# Side-chain swaps in a nanobody against an MmcQ/YjbR family protein

The target is an MmcQ/YjbR family DNA-binding protein from Cytophagales.

Target sequence: MSSLHDFKSLALSLDGAKEQIHHDKIAFTYRSKIFATLNEKESRSTLKFLPEEQGMLCKVHPTAIFPVPNKWGTYGWTHVLYQEIKPEILLELLKTAYLSVRPNYSFPEE

Starting nanobody, numbered sequentially rather than by an antibody scheme: QVQLVESGGGLVQAGGSLRLSCAASGFPVSRYPMAWFRRAPGKEREFVAAIGRFPAFTYYTDSVKGRFTISRDHAKNTVSLQMNSLRPEDTAVYYCARLGSSMDFESPSSYDYWGQGTRVTVSA

A model of the two together, with the target as the first chain:
Amino acid sequence: MSSLHDFKSLALSLDGAKEQIHHDKIAFTYRSKIFATLNEKESRSTLKFLPEEQGMLCKVHPTAIFPVPNKWGTYGWTHVLYQEIKPEILLELLKTAYLSVRPNYSFPEE
Amino acid sequence: QVQLVESGGGLVQAGGSLRLSCAASGFPVSRYPMAWFRRAPGKEREFVAAIGRFPAFTYYTDSVKGRFTISRDHAKNTVSLQMNSLRPEDTAVYYCARLGSSMDFESPSSYDYWGQGTRVTVSA
Repeated sequence: MSSLHDFKSLALSLDGAKEQIHHDKIAFTYRSKIFATLNEKESRSTLKFLPEEQGMLCKVHPTAIFPVPNKWGTYGWTHVLYQEIKPEILLELLKTAYLSVRPNYSFPEE
Repeated sequence: QVQLVESGGGLVQAGGSLRLSCAASGFPVSRYPMAWFRRAPGKEREFVAAIGRFPAFTYYTDSVKGRFTISRDHAKNTVSLQMNSLRPEDTAVYYCARLGSSMDFESPSSYDYWGQGTRVTVSA
């Protein structure tokens, strides 16, 4: 299952991804657009997905992947309990979120 | 421009297997969630299986879970449905579709592009 270190390493492995401290959270951005945040205190991450992807992902893993329970959830913001997810799956989730802020990107290893 | 063409349908005895293929043109299958639907005689289209942009994310209707496998081949630009342990209830025309911008991926109305379908008949 994925550690805090795994999360940070995987998020920063994405082309042009940067880490930004935001009060008690870490934000991961592409050109200042946030695609993921990390709450270290609660061991919880929040990823931004397009609506069509959020629907499917929440169905696939409903206990570890679920919408933020407010208006931001309807805009695609989704809680991900990364400690319940294997690193290879977590990378796929982070890639999906990254594409929400960089839609025309093609990953080189595909 | 965008086109989906299903193939691999046919007649098979109960307990048998078939592999359906959906050839896509005009877009890379790796960039869009894709799904299979089916329509039995006299019924509406029903959801069978979906695959997200990344292969780790698949979802199946309960009646096919454990028997059917959806997959994608980037080199051939195809989506496939491997159907094992077929039952007479699986008899239908099977359609490949590309998901639009909707969260409701189990609804046919959420899909922008459809193939013409391939017929699967499962005999007792």

Nothing here has been assayed: every structure and every effect on binding is a model's prediction.

## Candidate 1: P33A and T58I

The predicted effect of P33A with T58I on binding is negative. Binder positions 33, in CDR1, and 58, in CDR2, only graze target M56 before and after, so the contacts do not explain the loss. Giving up proline's rigidity or threonine's hydroxyl may affect loop shape. The starting design remains the running best.

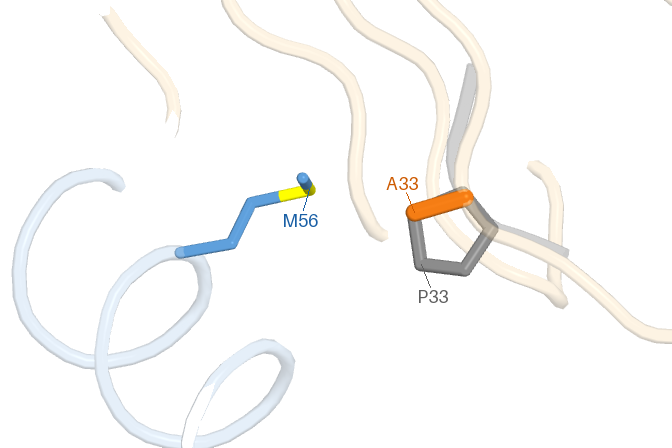
P33A beside target M56, with the old side chain in gray, the new one in orange and the target in blue. Dashes in these pictures mark polar contacts in a single prediction; a bond that most other predictions lack is treated as absent in the text.

## Candidate 2: R53L and Y59W

Our model suggests that R53L with Y59W severely hinders recognition of the target. In the running best's CDR2, R53 forms a salt bridge with target E53 and rests against target L99, while Y59 lies against target K59. Leucine removes the charge and tryptophan adds bulk. Either could be costly, but the model cannot place this candidate reliably, leaving no new contacts to interpret.

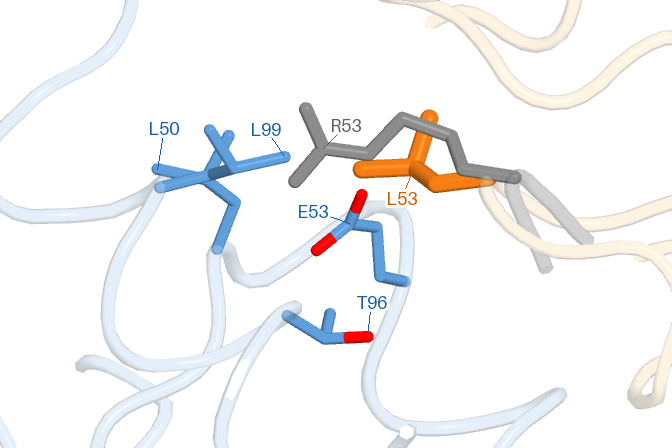
R53L with target L50, E53, T96 and L99.

## Candidate 3: S101P

Judged against the running best, the S101P variant's predicted hold on the target is firmer. The CDR3 serine brushes target E52, and proline brushes both P51 and E52. Elsewhere, binder R31 gains a hydrogen bond to target S106. With so little direct contact, a plausible reason is that proline restricts the loop to a shape suited to binding. S101P is carried forward.

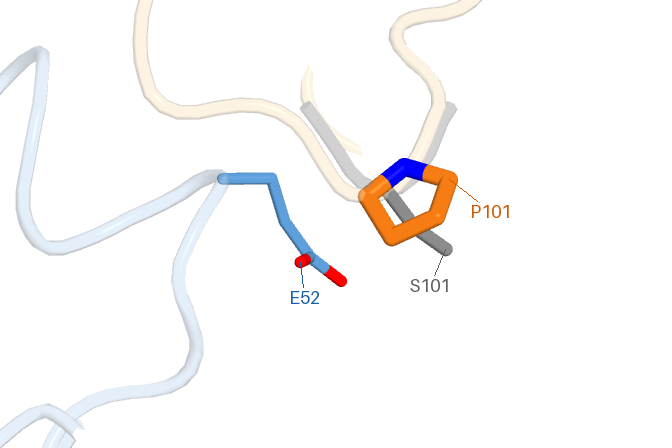
S101P beside target E52.

## Candidate 4: A50G and Y59F

With A50G and Y59F, predicted binding suffers. The methyl group of binder A50 sits against target M56, which glycine hardly reaches. Phenylalanine keeps the tyrosine's contacts with target K59 and V60 and adds M56, as does binder P33. Meanwhile, binder R31 loses its bond to target S106, and binder M103 leaves target P51. Either the missing methyl or the missing hydroxyl could be responsible, and neither swap is kept.

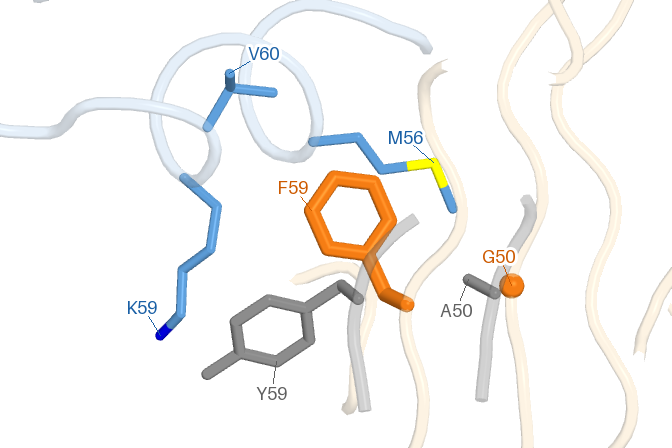
Y59F and A50G with target M56, K59 and V60.

## Candidate 5: G52A

When G52A is introduced, the modelled complex is about as tight as before. Alanine turns a glancing CDR2 contact with target M56 into proper packing, but binder R31 loses its hydrogen bond to target S106. The two changes may offset each other, so an added contact need not mean a gain. The running best is unchanged.

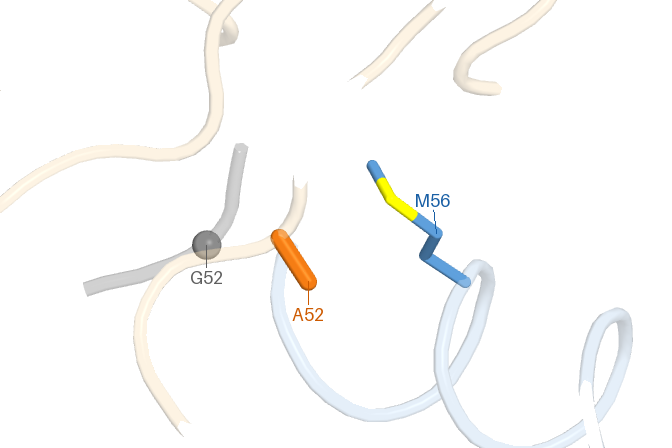
G52A beside target M56.

## Candidate 6: P33I and M103Y

The computed effect of P33I with M103Y on binding is positive. Where binder P33 meets only target E52, isoleucine spans E52, E53 and M56. In CDR3, tyrosine retains methionine's contacts with target Q54 and G55 but gives up P51, and binder R53 leaves target L99. Broader coverage of the target helix by the branched isoleucine is an attractive explanation, though the pairing prevents crediting either swap alone. Both are carried forward.

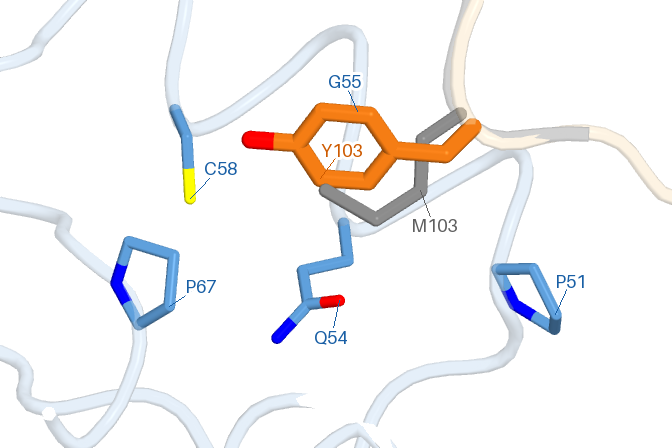
M103Y with target P51, Q54, G55, C58 and P67.

## Candidate 7: I33H and L99R

Our model suggests that I33H with L99R greatly hinders recognition. Histidine hydrogen-bonds to target E53 and stays against E53 and M56, but loses isoleucine's contact with E52. In CDR3, arginine keeps leucine's packing against target E52 and bonds to its backbone. Polar groups must shed water to enter an interface, and these new bonds may not repay that cost. Both swaps are dropped.

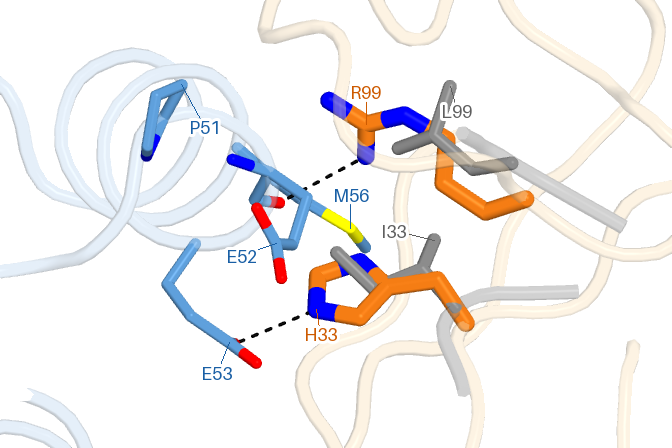
I33H and L99R with target P51, E52, E53 and M56.

## Candidate 8: R31K and F105P

Judged against the running best, the R31K and F105P variant's predicted hold is neither firmer nor looser. Lysine gives up arginine's hydrogen bonds to target S106 and the Y105 backbone, merely skimming N104. Proline keeps phenylalanine's contacts with target G55 and K59 but not M56.

Binder R53 also loses its salt bridge, and binder P55 leaves target L57. Binder F54 trades a backbone hydrogen bond with target T96 for packing against K95, T96 and F107, which may compensate. Neither swap is kept.

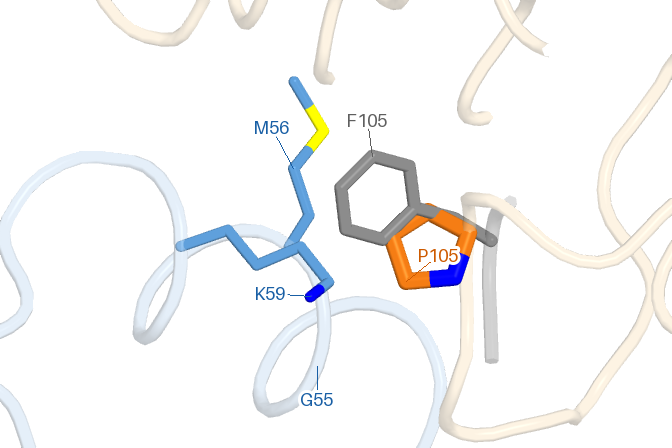
F105P with target G55, M56 and K59.

## Candidate 9: Y103R

With Y103R, predicted binding is essentially unaffected. The tyrosine lies against target Q54 and G55. Arginine reaches target P51, G55 and T74, and hydrogen-bonds to Q54 and the T74 backbone. The cost of ordering and desolvating a flexible, charged side chain may cancel these additions. Tyrosine stays in the running best.

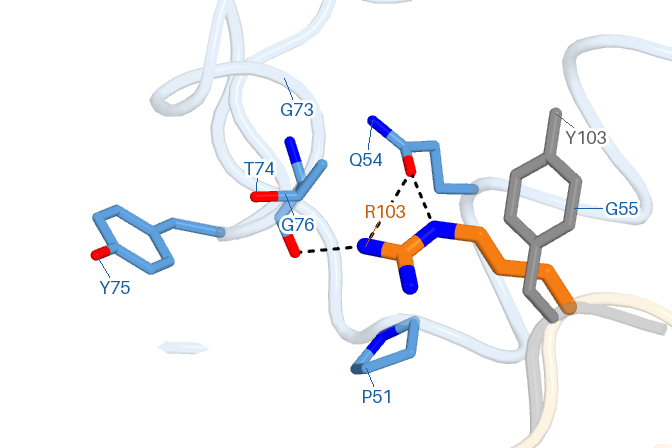
Y103R with target P51, Q54, G55 and G73 through G76.

## Candidate 10: I51M and Y59F

When I51M and Y59F are introduced, the modelled complex is weaker. Local contacts do not explain it: binder position 51 still grazes target M56, and the ring at 59 still meets target K59 and V60. Nearby, binder F54 exchanges its backbone bond with target T96 for packing, and binder P55 leaves target L57 and I89. Y59F has now appeared in two setbacks, hinting that the hydroxyl matters, but each time it has had a partner swap.

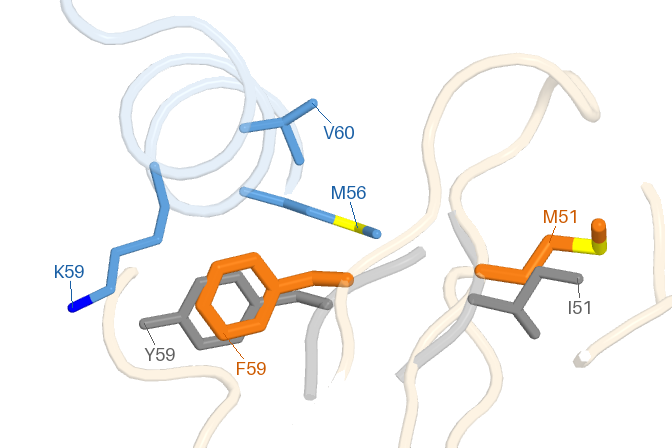
Y59F and I51M with target M56, K59 and V60.

## Candidate 11: F57Y and L99H

The predicted effect of F57Y with L99H is strongly negative. Binder F57 occupies a hydrophobic patch of target L57, V60 and I89. Tyrosine keeps only L57 of these and meets H61 instead, while binder A50 and P55 also lose packing. A hydroxyl may be poorly suited to this greasy patch. However, histidine at binder 99, though still against target E52, is another polar replacement for leucine and may share the blame.

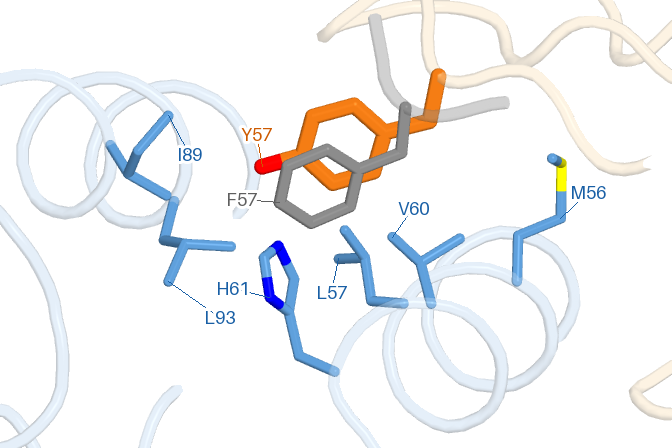
F57Y with target M56, L57, V60, H61, I89 and L93.

## Candidate 12: G52Q and P101V

Our model suggests that G52Q with P101V sharply hinders recognition. Glutamine presses against target E53, M56 and L57, where glycine only skims M56. Valine retains a faint contact with target E52 but not P51, and binder L99 loses its packing against target E52. Glutamine may crowd the interface, or CDR3 may slacken without its proline. The running best stands.

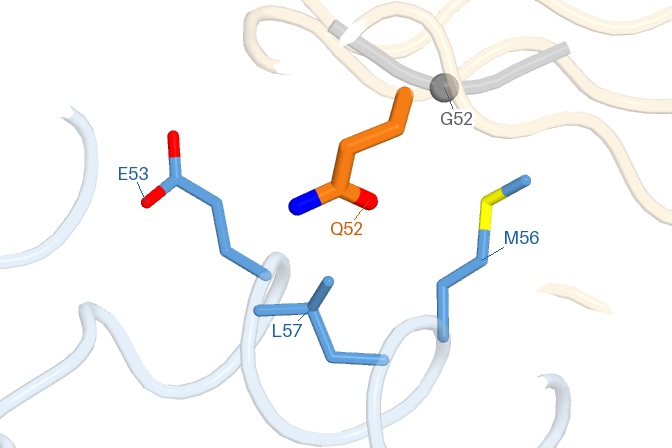
G52Q with target E53, M56 and L57.

## Candidate 13: R53Y and Y59N

Judged against the running best, the R53Y and Y59N variant's predicted hold is much looser. Tyrosine at 53 touches target E53 and T96 but cannot replace arginine's salt bridge. Asparagine at 59 keeps target K59 and loses V60, and binder F54 loses its backbone bond with target T96. Removing a charge pair and an aromatic surface together plausibly explains the large drop.

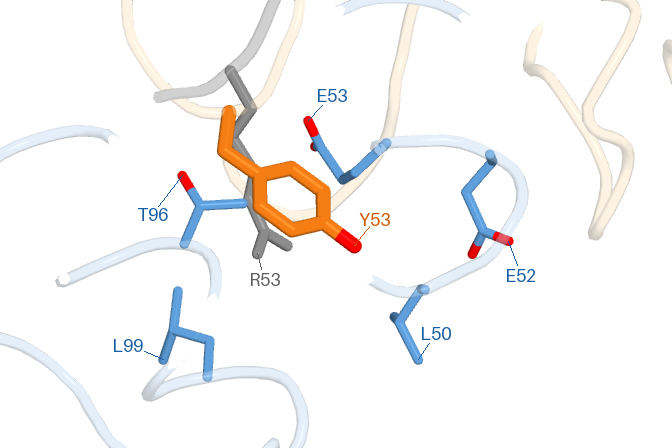
R53Y with target L50, E52, E53, T96 and L99.

## Candidate 14: F54L and P55D

As for F54L with P55D, computed binding is about the same. Leucine exchanges F54's backbone bond with target T96 and contact with target L99 for packing against E92, K95 and T96. Aspartate makes no lasting contact, whereas proline meets target L57, I89, E92 and L93.

New contacts, including binder R53 with target L99 and binder A56 with target E92, may make up the difference. This stretch of CDR2 appears adaptable, but neither swap is kept.

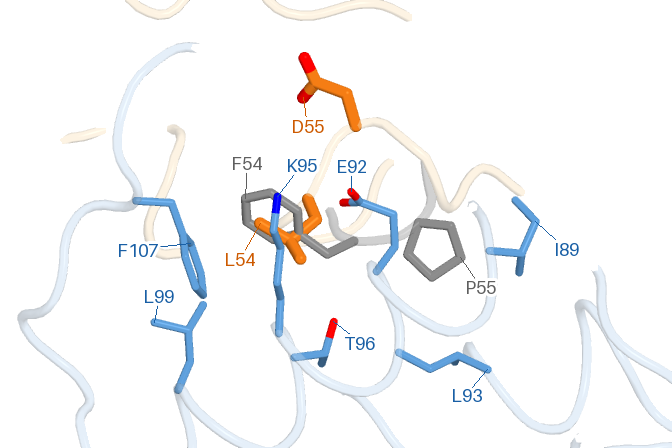
F54L and P55D with target I89, E92, L93, K95, T96, L99 and F107.

## Candidate 15: G52A and F54S

When G52A and F54S are introduced, the predicted complex is tighter. Alanine again settles against target M56. Serine gives up phenylalanine's contacts with target T96 and L99 and hydrogen-bonds to target E92. Binder A56 and F57 now meet E92 too, and binder R53 regains target L99, while binder P55 withdraws from target L57, I89 and E92.

G52A alone was neutral in an earlier background, so the gain may come from serine's fit beside a carboxylate or from the combination. Both are carried forward.

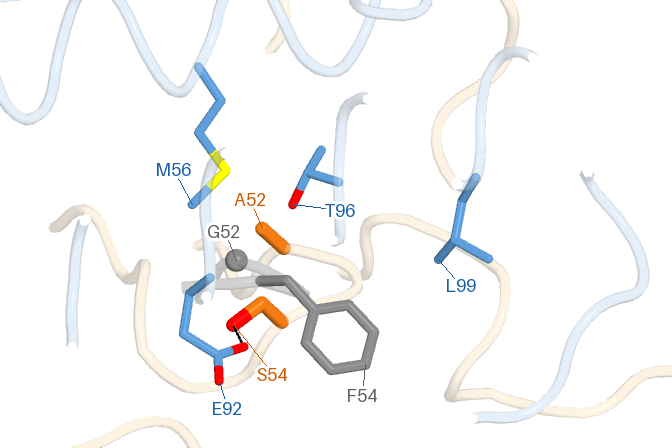
F54S and G52A with target M56, E92, T96 and L99.

## Candidate 16: A50Y

The modelled effect of A50Y on binding is strongly negative. Tyrosine keeps alanine's contact with target M56 and adds a hydrogen bond to the target E52 backbone, but binder Y59 loses target V60. Here the swap is isolated, and a likely reading is that the ring is too large for the space beside M56. Alanine stays.

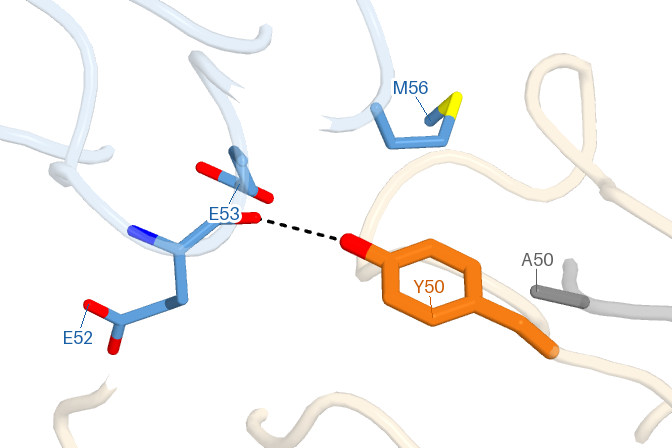
A50Y with target E52, E53 and M56.

## Candidate 17: I51W

Our model suggests that I51W badly hinders recognition. Both side chains only brush target M56, so the contacts offer no explanation. This position commonly faces the core of a nanobody, where a bulky tryptophan could distort the base of CDR2. Isoleucine is retained.

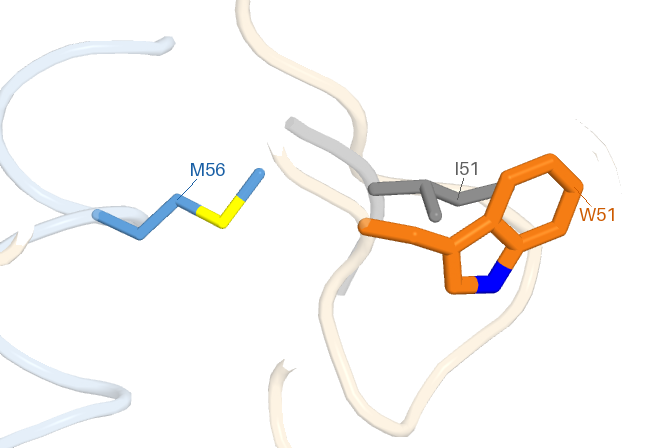
I51W beside target M56.

## Candidate 18: R53H and S54F

Judged against the running best, the R53H and S54F variant's predicted hold is far looser. Histidine, shorter than arginine and mostly uncharged, scarcely reaches target E53, losing both the salt bridge and target L99. Phenylalanine replaces serine's hydrogen bond with packing against target E92, L99 and E110 and a backbone bond to T96. Since earlier running bests accommodate F54, losing arginine is the likelier main cause, although it is not isolated.

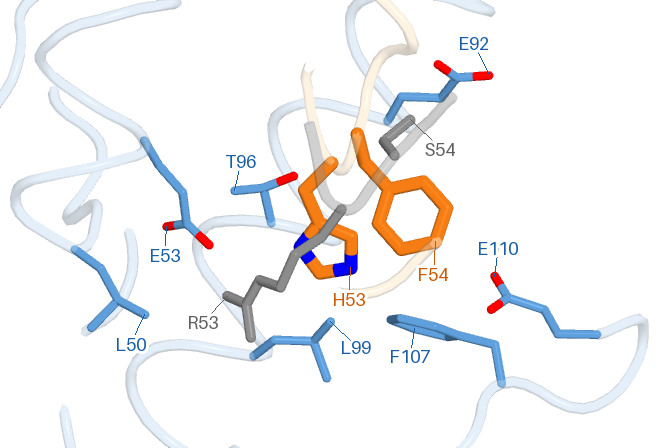
S54F and R53H with target L50, E53, E92, T96, L99, F107 and E110.

## Candidate 19: R53Y and E106Y

With R53Y and E106Y, predicted binding suffers. Binder R53's salt bridge with target E53 gives way to a backbone hydrogen bond, and binder E106's salt bridge with target K59 becomes simple packing. Neutral rings seem to be poor substitutes for complementary charges here, though the separate costs are unknown. Neither swap is kept.

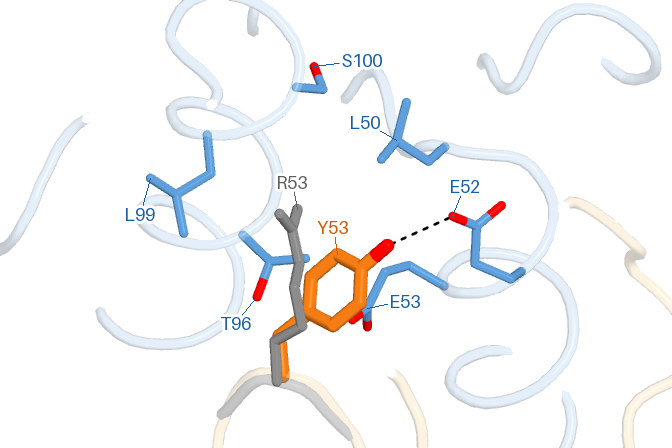
R53Y with target L50, E52, E53, T96, L99 and S100.

## The final design

The best design overall is candidate 15, which carries P33I, G52A, F54S, S101P and M103Y. It is predicted to bind far better than the starting nanobody, and the model is confident in its interface.

Final sequence: QVQLVESGGGLVQAGGSLRLSCAASGFPVSRYIMAWFRRAPGKEREFVAAIARSPAFTYYTDSVKGRFTISRDHAKNTVSLQMNSLRPEDTAVYYCARLGPSYDFESPSSYDYWGQGTRVTVSA

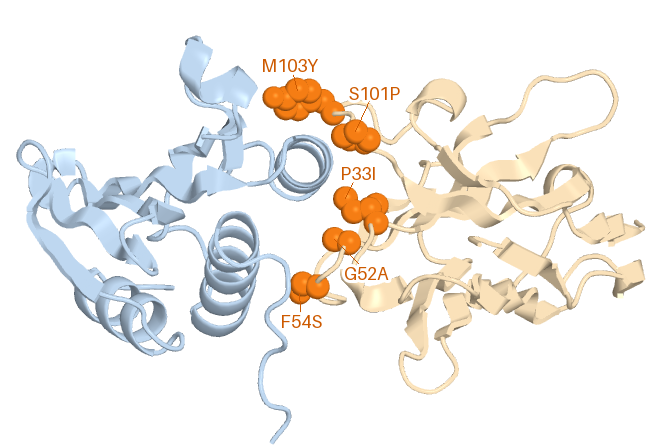
The final complex, with the target in pale blue, the binder in pale orange and the side chains that differ from the start as orange spheres.

## What this target wants from a binder

The predictions favor close, largely nonpolar packing along the target helix from P51 to V60. Target M56 is central, surrounded by binder I33, A50, A52 and F105. Alanine suits binder positions 50 and 52, and leucine suits binder 99, against target E52. Binder F57 covers the hydrophobic patch of target L57, I89 and L93, while binder Y59 lies across target K59 and V60.

Around this packing, the predictions favor complementary charges: binder R53 for target E53, and binder E106 for target K59. Every candidate replacing R53 fares worse, though each includes a second swap. Proline is favored at binder 101, the only gain traced to a single swap. A small hydrogen-bond donor at binder 54, alongside A52, suits target E92. Binder Y103 ends up against target P51, Q54 and T74, bonding to the T74 backbone, and arginine there does about as well in an earlier background. Binder positions 31, 55 and 105 also show some tolerance in paired swaps.

The clearest thing to avoid is a large aromatic at binder 50 or 51. Paired swaps also caution against glycine at 50, glutamine at 52, polar replacements at 33, 57 and 99, and giving up tyrosine at 59. In these predictions, extra hydrogen bonds do not rescue a side chain whose size or polarity appears ill suited to its place.